# Reading the helical surface of VPS35 homolog B

A cysteine sits partway along a helix in our target, VPS35 homolog B from Pentapetalae, with leucines, alanines, phenylalanines and glutamines nearby. We approach this surface with a 74-residue minibinder built around two helices.

Target sequence: MVVASNADLGSKPPSSALSVRFQTVETLSNISAPELALQLFLQCAEAANDCDLEPVAYVFFTQAFILYEEEISDSRAQITAIHLIIETLQRMHVFGVENRDTLTHKATRYSAKLLKKPDQ

Starting binder: SMSKKNQRKLNIIKKKVRKIHDGVVEKEIKRDPEKAKKNKEKYKSLLDYLLELVEAAFEEYDKEEKKKKKKKKN

This is the structural model for those sequences.
């Protein structure tokens, strides 16, 4: 079971196959350069998008959000990260309506939180 | 086991992921060589993780294709 999947939705569990094969939280805790890792996850999501592989793209995009939530605490880094997330999503076409709405809603929520705490 | 079509797709995306990782690391080496030197082993670990994510997601992709074939047959 992936921790992020339980916290995110409360409506429909993610596919169990996506949750079985990796220890997402432990691996992310070992990453000492979270901004670099975020950039990598988003670029890999675009690569999967270009290959028309929606499940792969969704996994990478979800990993980017988990990293944002758990490892990026500096306000300036958060602004840079959410901007990059939004730009990446705007360039992608592979997601069906449900997945795109889920990712867009999440990005919008985080963006709104940052606007209420302007820190430059 | 995975179909020949999906094995080719997997190989293509793994190659793209490795190229992306290497490019990002190269930029970091140019930006801050001392930090990049300290993080070399962590960059290798990150690549391994990226490739593991690709394989896990692709197993999901392959399973969903098999479900579609079974549903169509029934």
């Amino acid at each position: 079971m992936v921790v992020a999947s339980n916290a995110d939705l409360g409506s429909k569990p993610p596919s169990s196959a996506l949750s079985v094969r990796f220890q997402t939280v432990e691996t992310l805790s070992n990453i000492s350069a979270p901004e670099l890792a975020l950039q990598l996850f988003l670029q890999c999501a675009e690569a999967a998008n270009d290959c028309d592989l929606e499940p792969v793209a969704y996994v990478f995009f979800t990993q980017a959000f988990i990293l944002y939530e758990e490892e990026i605490s500096d306000s300036r880094a958060q602004i840079t990260a959410i901007h990059l997330i939004i730009e990446t999503l705007q360039r992608m076409h592979v997601f069906g309506v449900e997945n795109r709405d889920t990712l867009t809603h999440k990005a919008t929520r985080y963006s709104a939180k940052l606007l209420k705490k302007p820190d430059q | 086991s995975m179909s020949k079509k999906n094995q080719r797709k997997l190989n293509i995306i793994k190659k793209k992921v490795r190229k992306i990782h290497d490019g990002v690391v190269e930029k970091e080496i140019k930006r801050d060589p001392e930090k990049a030197k300290k993080n070399k082993e962590k960059y290798k670990s990150l690549l391994d993780y990226l490739l593991e994510l690709v394989e896990a997601a692709f197993e999901e992709y392959d399973k969903e294709e098999k479900k579609k074939k079974k549903k169509k047959k029934n």

Nothing here is measured: the structures are computed, and each outcome is inferred from how favorable the modelled interface looks. Every trial mutates the best design so far and is compared with it. The starting binder has no reliable placement on the target, so we cannot say what its residues touch.

## The binder's two helices

If we make Y49E and L50M in the binder's second helix, do we lose affinity?

Prediction: Yes, affinity falls. An aromatic ring becomes an acid and a leucine becomes more flexible, but the binder remains unplaced, so no contact explains the drop.

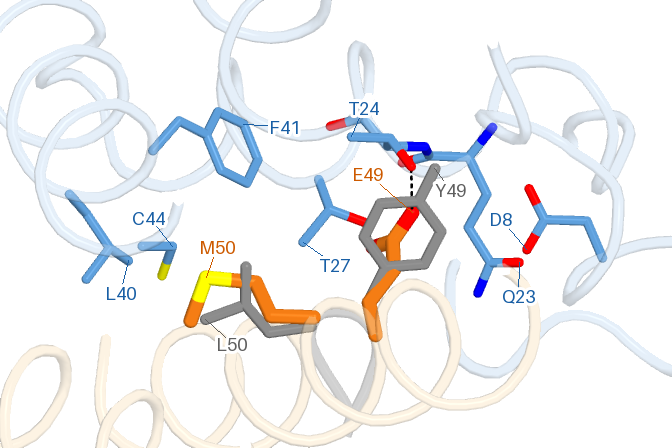
Y49E and L50M near target T24, T27, L40 and F41, with the old binder overlaid on the new pose, old side chains gray, new ones orange and target residues blue. In every panel, a dashed line is a polar contact in that particular model; some don't hold up in repeat predictions, and the text doesn't count them.

Is it true that L46Q and A57M, also in the second helix, would leave binding unaffected?

Prediction: No, binding would drop. The position of the binder is still uncertain. Trading a greasy leucine for an amide may matter, as may enlarging the alanine.

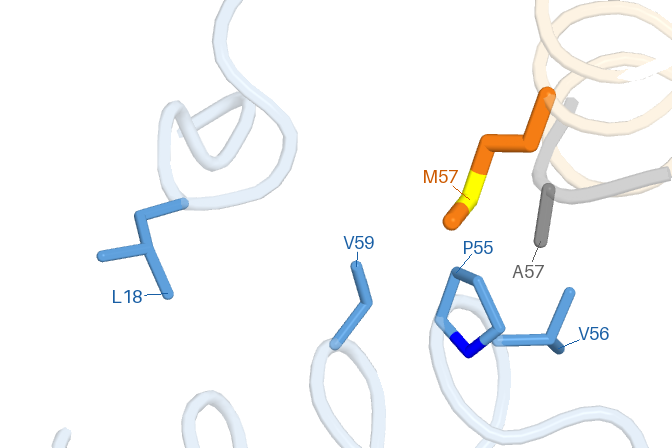
A57M with target L18, P55, V56 and V59.

Does pairing I20W in the first helix with L53V in the second cost us anything in binding?

Prediction: Yes, binding is lost. One hydrophobic side chain grows and another shrinks, with no dependable binding mode to show which matters.

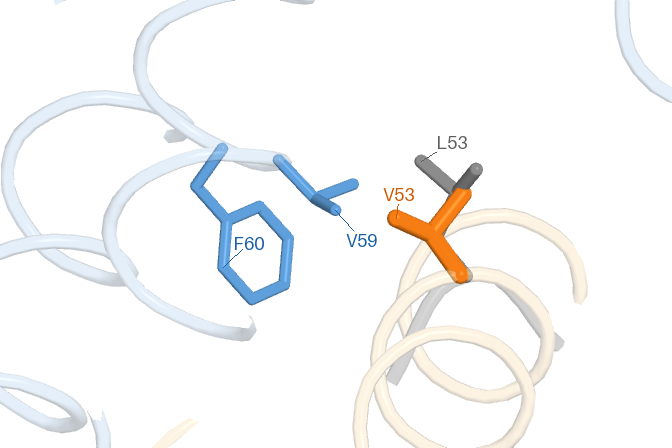
L53V with target V59 and F60, the old binder overlaid on the new pose.

If we make I20R and L53H at those same binder positions, do we lose affinity?

Prediction: Yes, it weakens, and the binder stays unsettled. Polar replacements fare poorly too, which tentatively suggests that at least one original side chain suits its position.

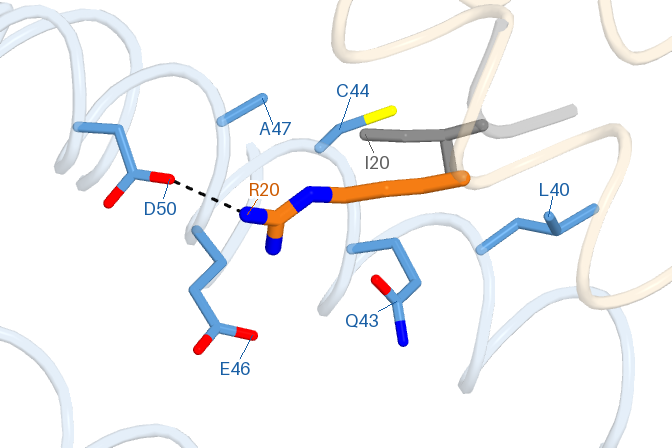
I20R with target L40, Q43, C44, E46, A47 and D50.

Is it true that K27N in the first helix and Y49S in the second would leave binding unaffected?

Prediction: No, it would decline. Asparagine and serine favor helices less than many residues do, but without trustworthy contacts that explanation is a guess.

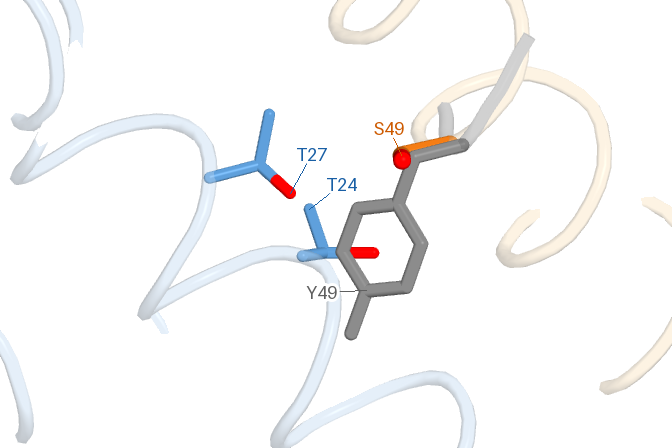
Y49S with target T24 and T27, the old binder overlaid on the new pose.

Does reworking the second helix with Y49N, L50Y and A57V cost us anything?

Prediction: Yes, some binding goes. The aromatic ring moves along by one position and the alanine gives way to a branched residue. No clear interface emerges to explain the result.

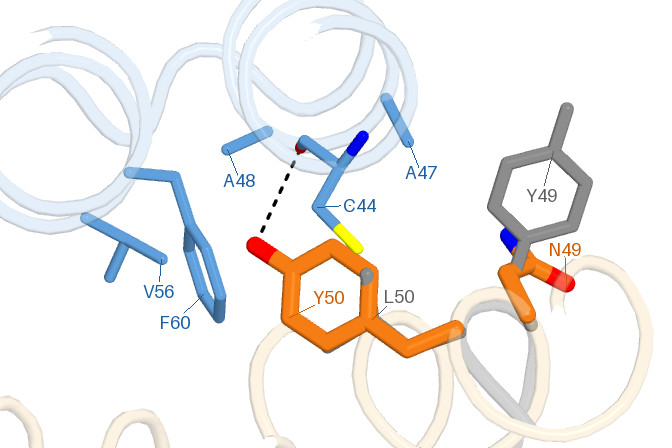
L50Y and Y49N with target C44, A47, A48, V56 and F60, the old binder overlaid on the new pose.

If we make Y49E together with F58L, removing two rings from the second helix, do we lose affinity?

Prediction: No, affinity is about the same. That says little about either ring, since neither design has a well-defined place on the target. We keep the starting binder.

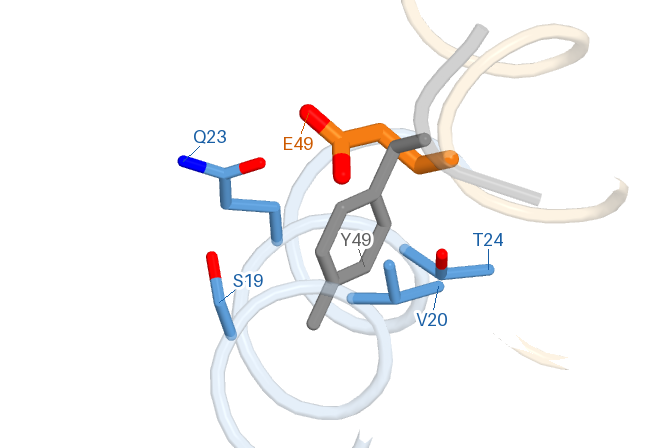
Y49E with target S19, V20, Q23 and T24, the old binder overlaid on the new pose.

Is it true that I13F in the first helix and E64Q late in the second would leave binding unaffected?

Prediction: No, binding would rise sharply, and the binder now takes a definite position. Its F13 rests against target A47, A48, C51, L53 and V56, while its Q64 only grazes target P55. The target's small alanines plausibly leave room for a broad ring, with the larger hydrophobic residues forming a rim. That makes F13 the likelier contributor, although the mutations are not tested apart. Both carry forward.

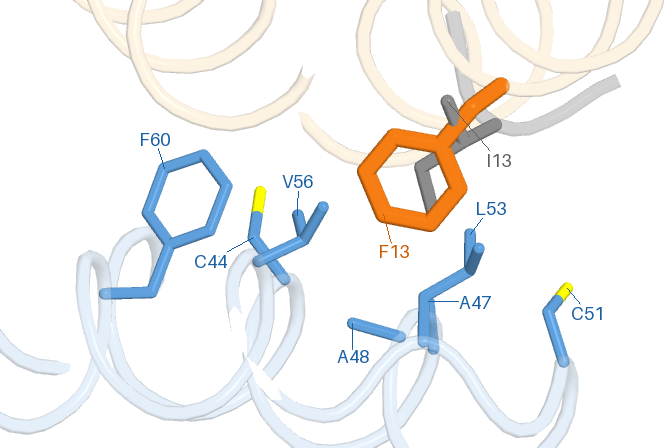
I13F with target C44, A47, A48, C51, L53, V56 and F60.

## Around the target's leucines and valines

Does combining V24G, A56I and A57G cost us anything? In the first helix, binder V24 lies against target L36 and L40. In the second, A56 has no lasting contact and A57 meets target V56 and V59.

Prediction: No, it gains binding. Binder G24 only brushes L36 and L40, I56 lightly reaches target A17, L18 and V59, and G57 skims target P55, V56 and V59. Elsewhere, binder E28 now leans on target L36, and binder E60 on target P55. Glycine usually destabilizes a helix, but removing side chains here may let the helices sit closer to the target. All three mutations join the best design so far.

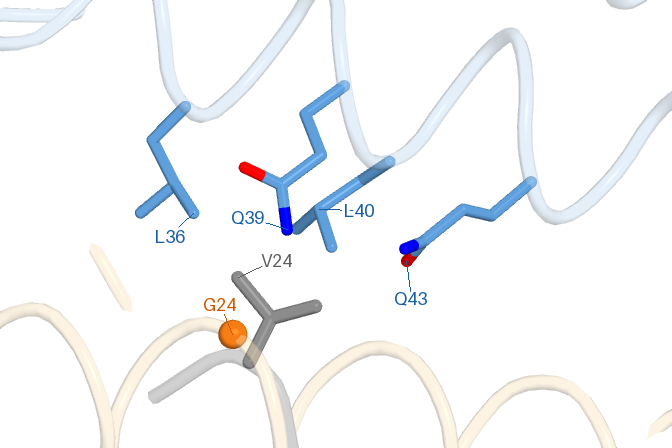
V24G with target L36, Q39, L40 and Q43.

If we make I20F, E28I and Y49R, do we lose affinity? Binder I20 sits against target Q43 and C44, and E28 against target L36. Binder Y49 hydrogen-bonds to target T24 and Q63 and lies across T24, T27 and F41.

Prediction: Yes, affinity falls steeply. F20 adds a contact with target A47, but I28 hardly reaches L36 and R49 holds on to nothing. The binder shifts, pulling its F13 off target C51 and L53 and its K16 off C51. The larger ring at position 20 may push the first helix out of place, though any of the mutations could contribute.

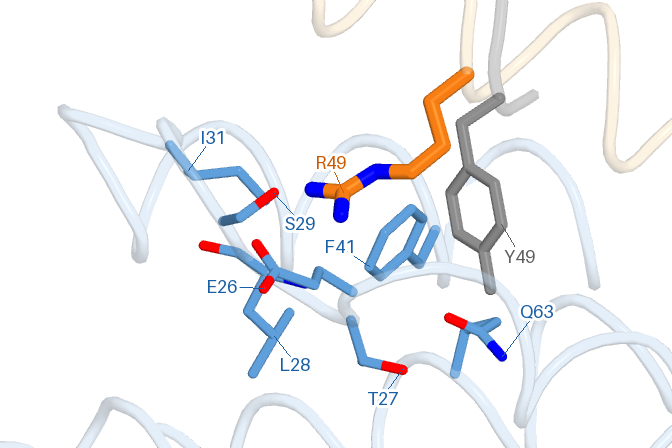
Y49R with target E26, T27, L28, S29, I31, F41 and Q63.

## The target's cysteines and their neighbors

Is it true that I12A, F13I and I56E would leave binding unaffected? Binder I12 makes no steady contact, F13 covers the patch from target A47 to V56, and I56 grazes target A17, L18 and V59.

Prediction: No, binding would drop a long way. A12 stays clear of the target, and I13 keeps A47, A48 and L53 but misses C51 and V56. Binder E56 meets target V59 and binder K16 gains A47, yet binder Y43, L46 and L50 lose target L36, A37 and L40, respectively. Isoleucine probably fills the patch less well than phenylalanine, though placing an acid beside V59 may also hurt.

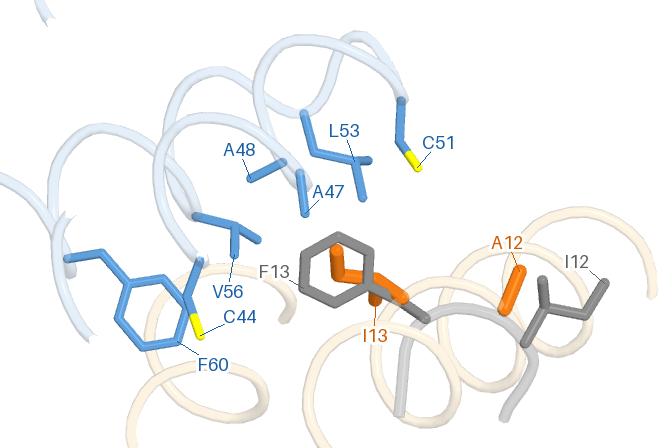
F13I and I12A with target C44, A47, A48, C51, L53, V56 and F60.

Does combining I20A, E52Y and E60K cost us anything? Binder I20 contacts target Q43 and C44, E52 hydrogen-bonds to target Q23, and E60 rests on target P55.

Prediction: Yes, a great deal of binding is lost. A20 just skims target L40 and Q43, Y52 finds no partner, and binder F13 slips off target C51. K60 still meets P55. Thinner packing and the missing hydrogen bond are both plausible causes, and the charge reversal cannot be excluded.

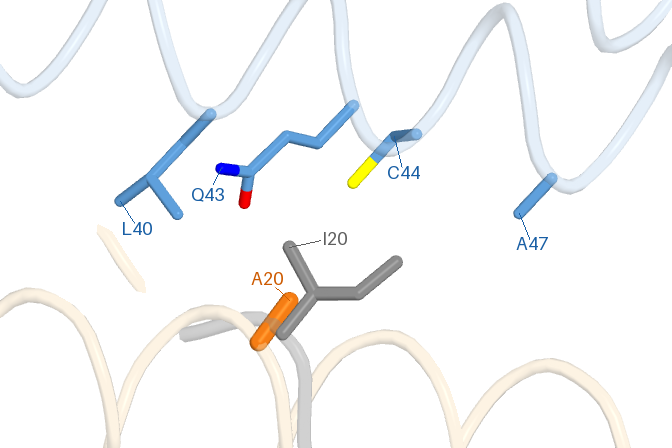
I20A with target L40, Q43, C44 and A47.

## Beside target F41 and Q63

If we make L10M, I12A and Y49K, do we lose affinity? Binder L10 and I12 have no regular target contacts, whereas Y49 hydrogen-bonds to target T24 and Q63 and touches T27 and F41.

Prediction: No, affinity is roughly kept. M10 and A12 remain off the interface, and K49 makes only glancing contact with F41 and Q63. The tyrosine's hydrogen bonds appear dispensable, perhaps because water can satisfy the same groups. The best design so far is unchanged.

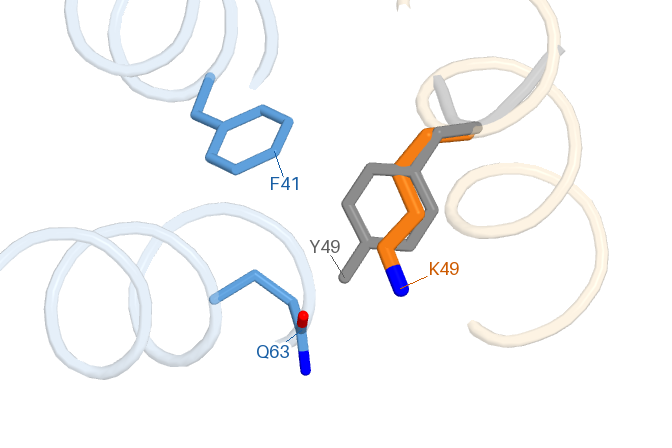
Y49K with target F41 and Q63, the old binder overlaid on the new pose.

Is it true that K4P and Y49L would leave binding unaffected? Binder K4, early in the first helix, is away from the interface, while Y49 spans target T24, T27, F41 and Q63.

Prediction: Yes, essentially unaffected. P4 stays out of contact, and L49 lies against T27 and F41 without hydrogen bonds. Position 49 looks tolerant, so losing the tyrosine probably does not by itself explain the earlier drop involving Y49R. Neither mutation is retained.

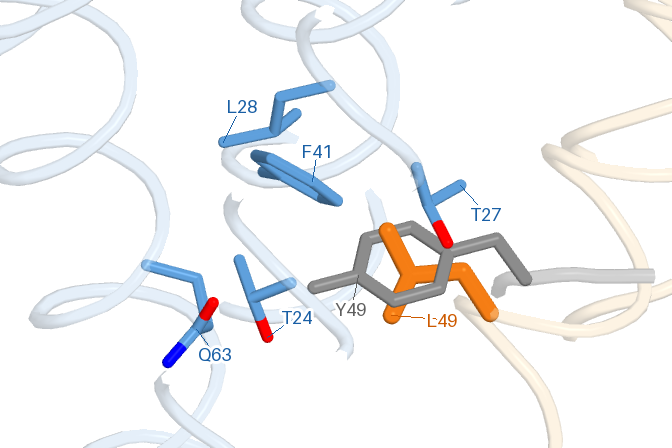
Y49L with target T24, T27, L28, F41 and Q63.

## Along target P55, V56 and V59

Does combining I56A, G57A and E60I cost us anything? Binder I56 lightly touches target A17, L18 and V59, G57 skims target P55, V56 and V59, and E60 sits on P55.

Prediction: Yes, binding weakens. A56 loses its contacts, A57 presses on V56 and V59, and I60 keeps P55. Restoring the alanines may undo part of the earlier gain, with the methyl at 57 acting as a spacer, but E60I clouds that reading.

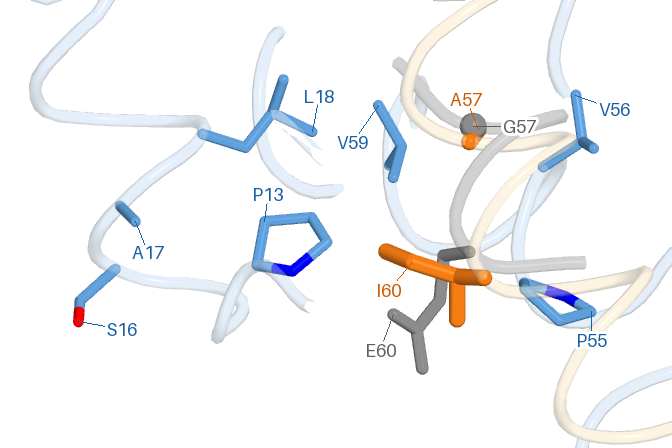
G57A and E60I with target P13, S16, A17, L18, P55, V56 and V59.

If we make N39T, L53M and G57N, do we lose affinity? Binder N39 hydrogen-bonds to target S32, binder L53 nestles among target F41, V59, F60 and Q63, and G57 passes over target P55, V56 and V59.

Prediction: Yes, affinity plunges, and the binder can no longer be placed reliably. Asparagine may be too large and polar for the space at 57, or methionine may fit less snugly than leucine. With the pose gone, contacts cannot separate these possibilities from the effect of N39T.

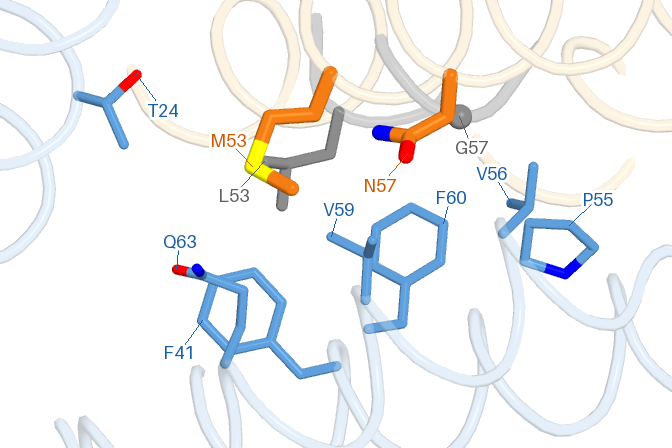
L53M and G57N with target T24, F41, P55, V56, V59, F60 and Q63.

## What this target wants

The best design overall carries I13F, V24G, A56I, A57G and E64Q. It has a confidently modelled interface and is predicted to bind far better than the starting binder.

Final binder: SMSKKNQRKLNIFKKKVRKIHDGGVEKEIKRDPEKAKKNKEKYKSLLDYLLELVEIGFEEYDKQEKKKKKKKKN

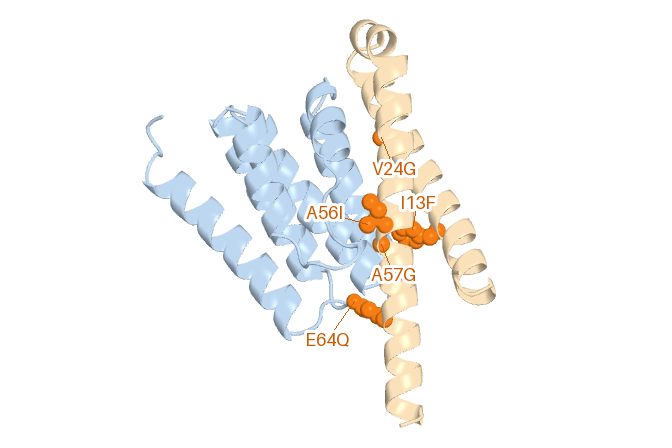
The final complex, with the target pale blue, the binder pale orange and side chains that differ from the start as orange spheres.

The predictions favor a largely hydrophobic face across both binder helices. On the first, they favor phenylalanine at 13, over target A47, A48, C51, L53 and V56, and a medium aliphatic residue at 20, beside target Q43 and C44. On the second, binder L46, L50, L53, V54 and F58 cover a strip running from target L36 through F41 and F60 to V56, although none is tested alone.

The favored design also combines glycines at binder positions 24 and 57 with isoleucine at 56. Its polar edge includes hydrogen bonds from binder N39 to target S32, binder K42 to the backbone of target N30, and binder E52 to target Q23. Binder position 49 accepts tyrosine, leucine or lysine with similar predicted binding.

The changes to avoid, judging from mutations made in groups, are shrinking binder F13, making I20 much larger or smaller, replacing binder L53 or E52, and adding bulk at 57.